# Fitting a minibinder to a cyanobacterial DUF2808 protein

The binder covered a largely hydrophobic sheet surface on a DUF2808 domain-containing protein from Cyanobacteriota, along with one exposed strand edge and a neighbouring stretch of helix and loop. All structures and binding changes described here were computed, not observed in an experiment.

Target sequence: MIRFQRLFAATLGVATSLALAPGMLVPSVEASPEPLMAQADAMDQVDATDIPCTKLQEVTTGETEVRKRIQNRVVARSNWHTDFLVPNSPEFDYYVALVTVENTGPYHLDIHLRLPQGGSEPAFSGRADVEAGTTYVIPFQSPTGRHPAVVNARLGGVNGNYYSISVAACES

Starting binder, 78 residues: MKKTLIMPIPTPKGFLKLAFIIEGNQVIAVIKNISKEEAKEVDEATKKFFKEEFPKLSEEEKMKFKLALKMALEKISE

The binder's third strand paired with the target's edge, forming backbone hydrogen bonds from A29 to target V137 and from I31 to target T135. Its second helix lay across target Y94, V96, L98 and P139, while its first helix reached target A42 and V46. This design served as the first lead.

## 1. P8Y+F50S+S77A

P8Y+F50S+S77A was predicted to strengthen binding and became the current lead. Binder Y8 kept proline's hydrogen bond to the target at Q39, and position 77 made no lasting contact before or after. In the first helix, S50 gave up phenylalanine's packing against target A42 and V46, and the binder shifted. No single replacement could be credited.

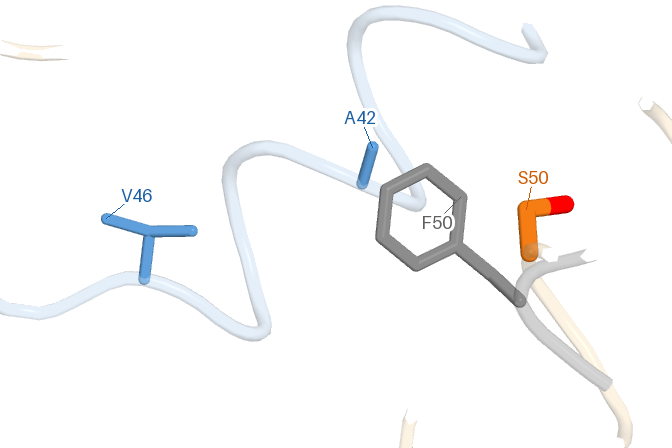
F50S near target A42 and V46, with the old side chain gray, the new one orange and target residues blue. In every panel, a dashed line is a polar contact in that particular model; a bond that most other predictions lack is treated as absent in the text.

## 2. A29W+I31H+K66Y

A29W+I31H+K66Y was expected to reduce affinity sharply. The model could not place the binder reliably. In the lead, A29 and I31 had paired with the target's strand, and K66 had rested on target V46 and A48. Tryptophan may have crowded the pairing, although any of the replacements could have contributed.

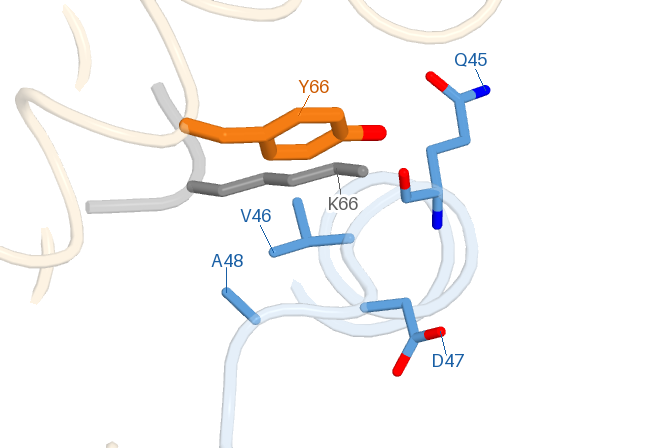
K66Y overlaid on the earlier pose, beside target Q45, V46, D47 and A48.

## 3. K47E+E60D+F65L

K47E+E60D+F65L underperformed the current lead in silico. Binder position 47 moved from target E34 to A38, plausibly because a glutamate was unwelcome beside another acid. In the second helix, D60 gained a hydrogen bond to target Y94, and L65 kept phenylalanine's contact with target V46. The added bond did not make for a better design.

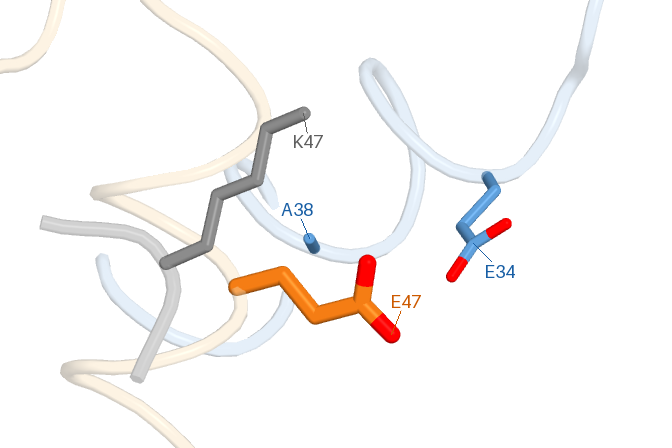
K47E with target E34 and A38, the old binder overlaid on the new pose.

## 4. Y8V+F54N+A68Y

Y8V+F54N+A68Y was predicted to bind far worse. The binder adopted a different pose, losing position 8's hydrogen bond to target Q39 and position 54's contact with target Q45. Alanine 68 had sat against target P139, whereas tyrosine also reached V137. Its bulk may have displaced the second helix.

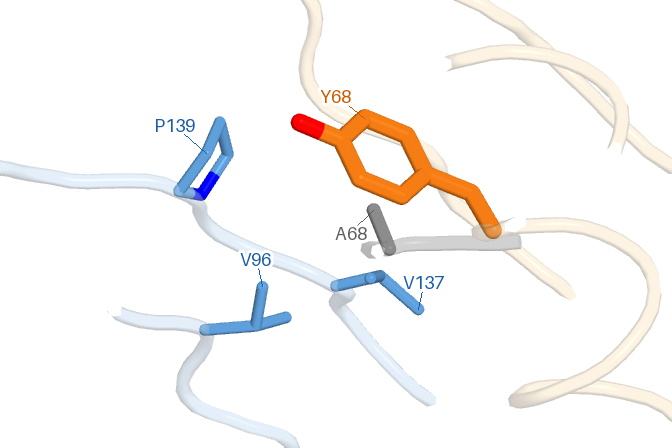
A68Y among target V96, V137 and P139.

## 5. K51R+M63V+K64Y

K51R+M63V+K64Y was predicted to weaken binding. Binder M63 had spanned target I51, Y94 and S172, but the shorter valine reached only Y94. Y64 retained lysine's contacts with target Y94 and P139 and added a hydrogen bond to Q141, while position 51 lost a faint contact with target D41. Shortening residue 63 was one plausible cost.

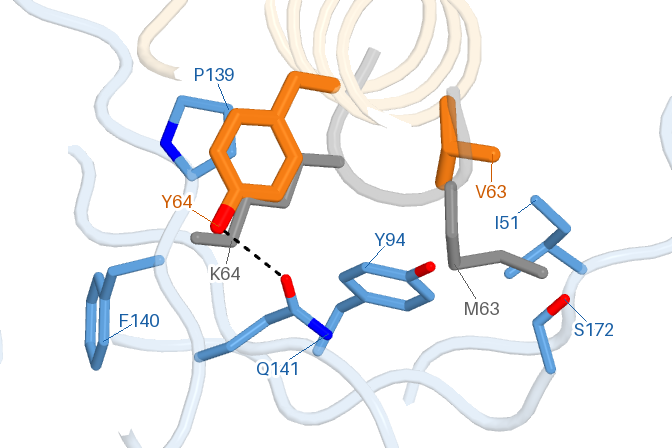
K64Y and M63V with target I51, Y94, P139 and Q141.

## 6. L5Q+K51Q+A68S

Affinity was expected to fall with L5Q+K51Q+A68S. Binder positions 5 and 51 had contributed little direct contact, and neither glutamine engaged the target. S68 only grazed target V137 and P139, where alanine had nestled against the proline. A hydroxyl probably suited this nonpolar spot poorly, though its effect was not isolated.

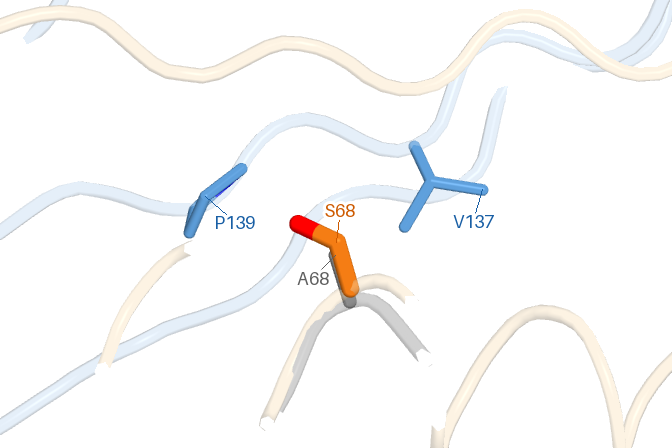
A68S beside target V137 and P139.

## 7. A29E

On its own, A29E was predicted to weaken binding greatly. No dependable pose emerged. Binder A29 had both hydrogen-bonded to target V137 through its backbone and packed against it. A longer, charged side chain probably could not fit there, consistent with the earlier tryptophan design.

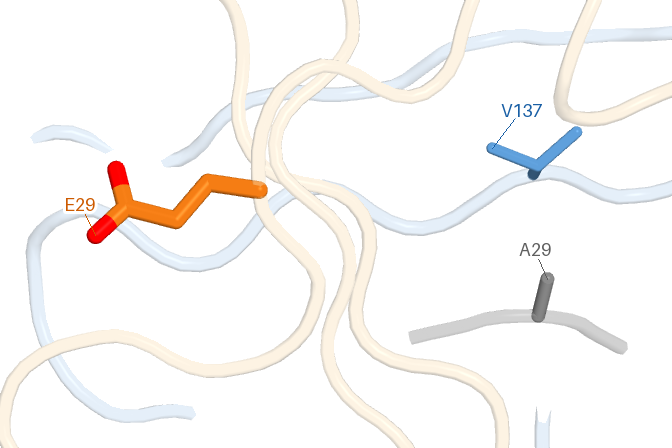
A29E overlaid on the earlier pose, next to target V137.

## 8. P10E

P10E outperformed the current lead in silico and replaced it. Proline, in the binder's first strand, had made no persistent contact, while glutamate brushed target I2, R3 and Q5. The pose shifted, bringing binder L5 against target F8 and binder T46 against target M43, at the expense of some other contacts. A negative charge near the arginine may have helped, as may removing proline from a strand.

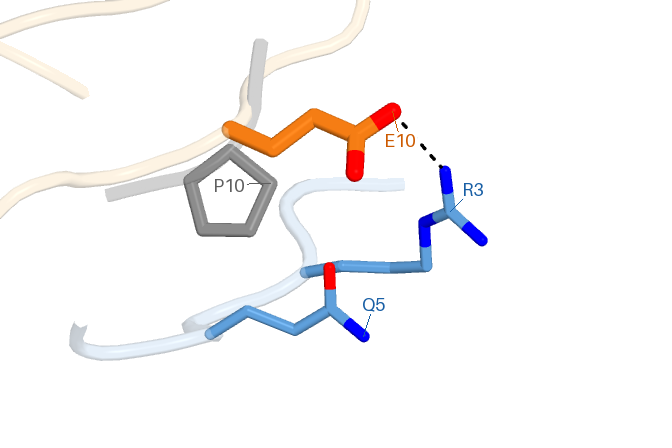
P10E near target R3 and Q5, the old binder overlaid on the new pose.

## 9. S50L

S50L was expected to reduce affinity substantially. In the current lead, binder S50 had formed a hydrogen bond to the backbone of target A42. Leucine touched A42 but could not make that bond, and binder T46 and K47 lost their contacts with the same target helix. Together with the earlier removal of phenylalanine, this suggested a preference for a small polar side chain.

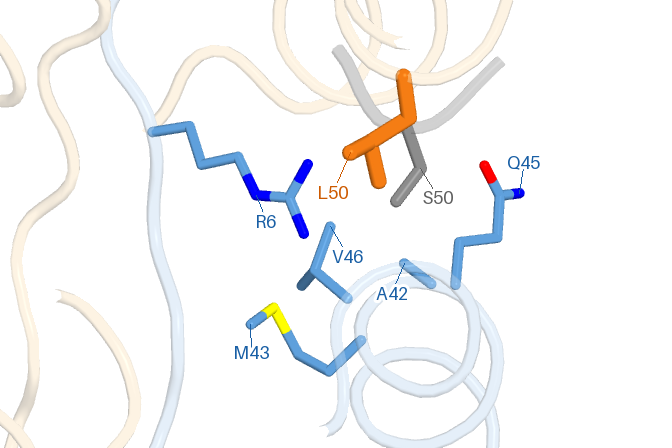
S50L with target A42, M43, Q45 and V46.

## 10. M7D

Binding was predicted to be much weaker with M7D. Methionine in the binder's first strand had lain along target R6, whereas aspartate only skimmed target F4 and L7. The binder shifted and lost contacts with target F8, A42 and M43. A short, charged side chain was probably a poor match for these oily neighbours.

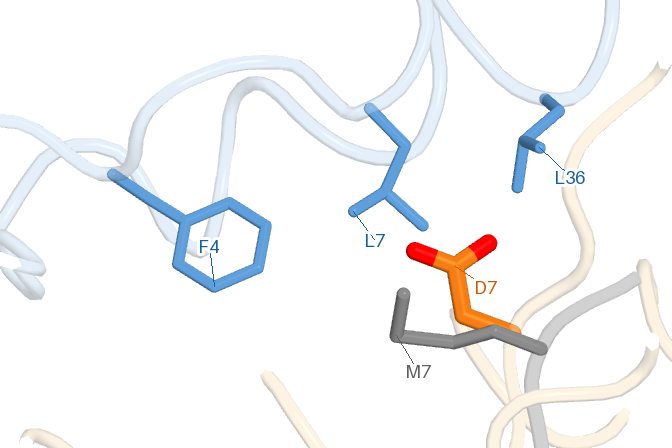
M7D near target F4, L7 and L36, the old binder overlaid on the new pose.

## 11. Q26L

Q26L was predicted to leave binding essentially unchanged, so the current lead stayed. Both side chains, on the binder's third strand, leaned on target F124, and the shifted pose exchanged some contacts for others. Extra hydrophobicity apparently offered no advantage here.

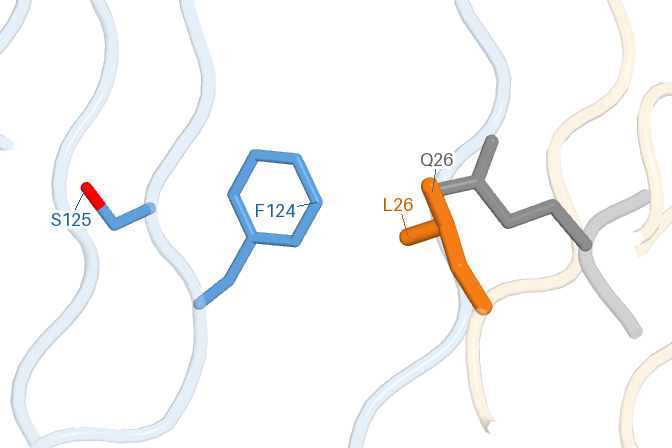
Q26L beside target F124 and S125.

## 12. I6T+Y8P+A29G

I6T+Y8P+A29G performed about as well as the current lead in silico and was not kept. Binder positions 6 and 8 lost their contacts around target L7. G29 no longer packed against target V137 but preserved the backbone hydrogen bond. Alongside tryptophan and glutamate, this suggested that position 29 mainly needed to stay small.

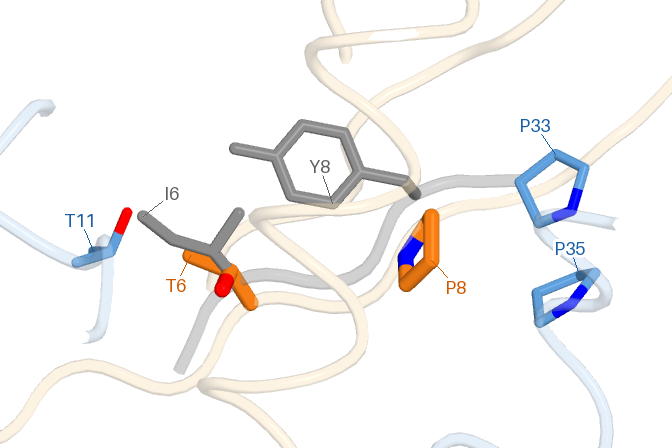
Y8P and I6T with target T11, P33 and P35, the old binder overlaid on the new pose.

## 13. V30I+E41N+T46V

V30I+E41N+T46V was expected to enhance affinity and became the current lead. Binder I30 kept valine's contact with target Y136. In a binder loop, N41 hydrogen-bonded to the backbone of target S32, where glutamate had merely grazed target L7. Binder V46 retained only M43 of threonine's target partners, F8, A42 and M43. The new bond may have helped, but the replacements were never separated.

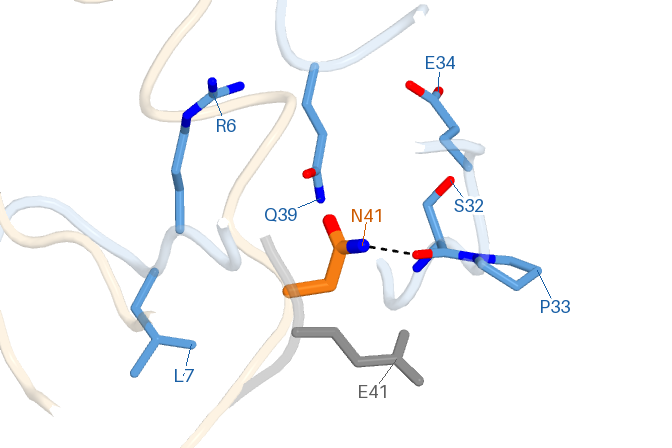
E41N near target L7, S32, P33 and E34, the old binder overlaid on the new pose.

## 14. K17A+E60S+K64F

K17A+E60S+K64F underperformed by a wide margin in silico. Binder position 17 lost only a marginal contact with target V14, and S60 gained a hydrogen bond to target Q141. F64 kept lysine's contacts with target Y94 and P139 and added F140 and Q141, although binder K32 came away from target T134. These contacts did not explain so large a decline.

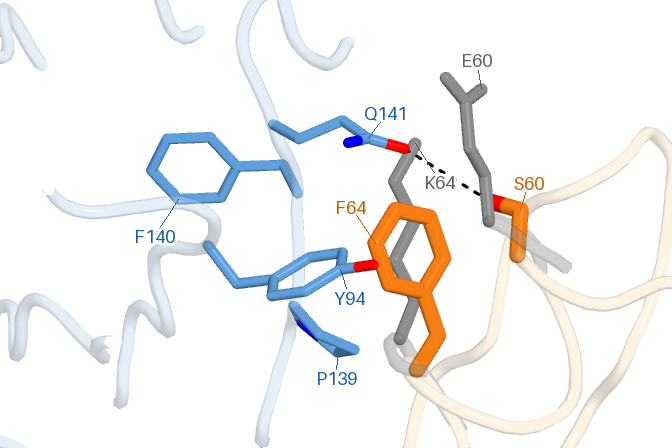
K64F and E60S with target Y94, P139, F140 and Q141.

## 15. K64T

K64T alone was predicted to bind far worse. Lysine had stretched across target Y94 and P139, while threonine reached only the proline. Since the designs with aromatics here had also fallen behind, lysine's combination of length, flexibility and charge probably suited the site.

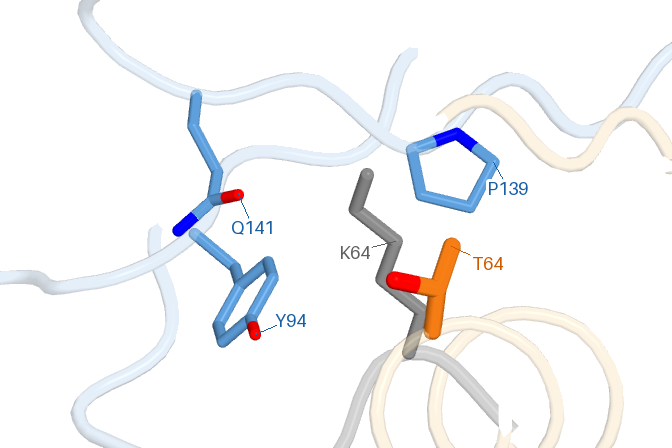
K64T with target Y94, P139 and Q141.

## 16. I6L+E10G+M63I

I6L+E10G+M63I was expected to lower affinity considerably. Binder position 6 remained out of contact, and G10 traded glutamate's light touch on target Q5 for one on L7. Like valine before it, I63 kept target Y94 but lost I51. Both the loss of methionine's reach and the removal of the helpful glutamate could have mattered.

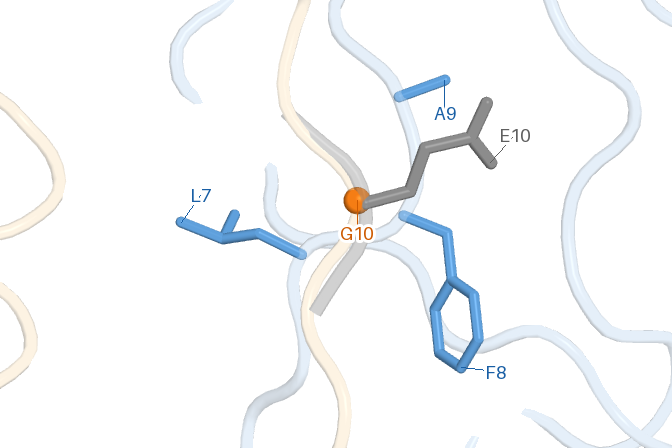
E10G near target L7, F8 and A9, the old binder overlaid on the new pose.

## The best design and what the target wants

Design 13 was the best overall, carrying P8Y+P10E+V30I+E41N+T46V+F50S+S77A. It was predicted to bind far better than the starting binder, with a confidently modelled interface.

Final binder: MKKTLIMYIETPKGFLKLAFIIEGNQVIAIIKNISKEEAKNVDEAVKKFSKEEFPKLSEEEKMKFKLALKMALEKIAE

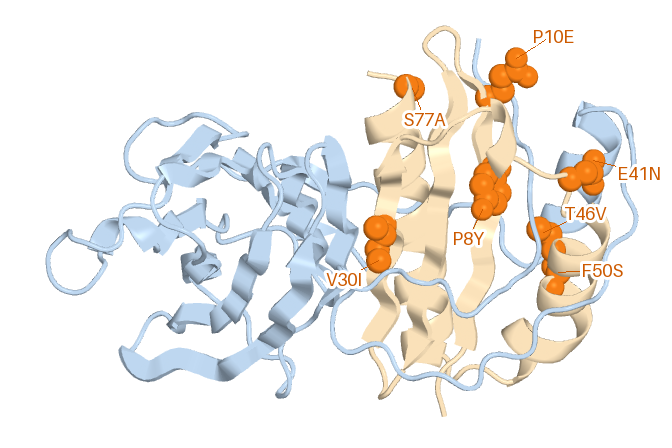
The final complex, with the target pale blue, the binder pale orange and side chains that differ from the start as orange spheres.

The predictions favored preserving the strand pairing of binder positions 29 and 31 with target V137 and T135. Position 29 suited alanine and appeared to tolerate glycine, but bulk or charge was best avoided. Binder I28 and I30 covered target Y136, and binder K32 formed a salt bridge with target E131.

On the binder's second helix, the predictions favored lysine at 64, lying across target Y94 and P139. Combined replacements also pointed to a long methionine at 63, reaching target I51, and a small nonpolar alanine at 68. Binder L67 and M71, never varied, completed the hydrophobic face against target Y94, C170, V96 and L98.

Elsewhere in the binder, the model preferred serine to leucine at 50, where it hydrogen-bonded to the backbone of target A42. It also preferred glutamate to proline at 10, and methionine to aspartate at 7. Binder N41, bonded to the backbone of target S32, was supported only in combination. Larger side chains and additional contacts were not enough by themselves to improve predicted binding.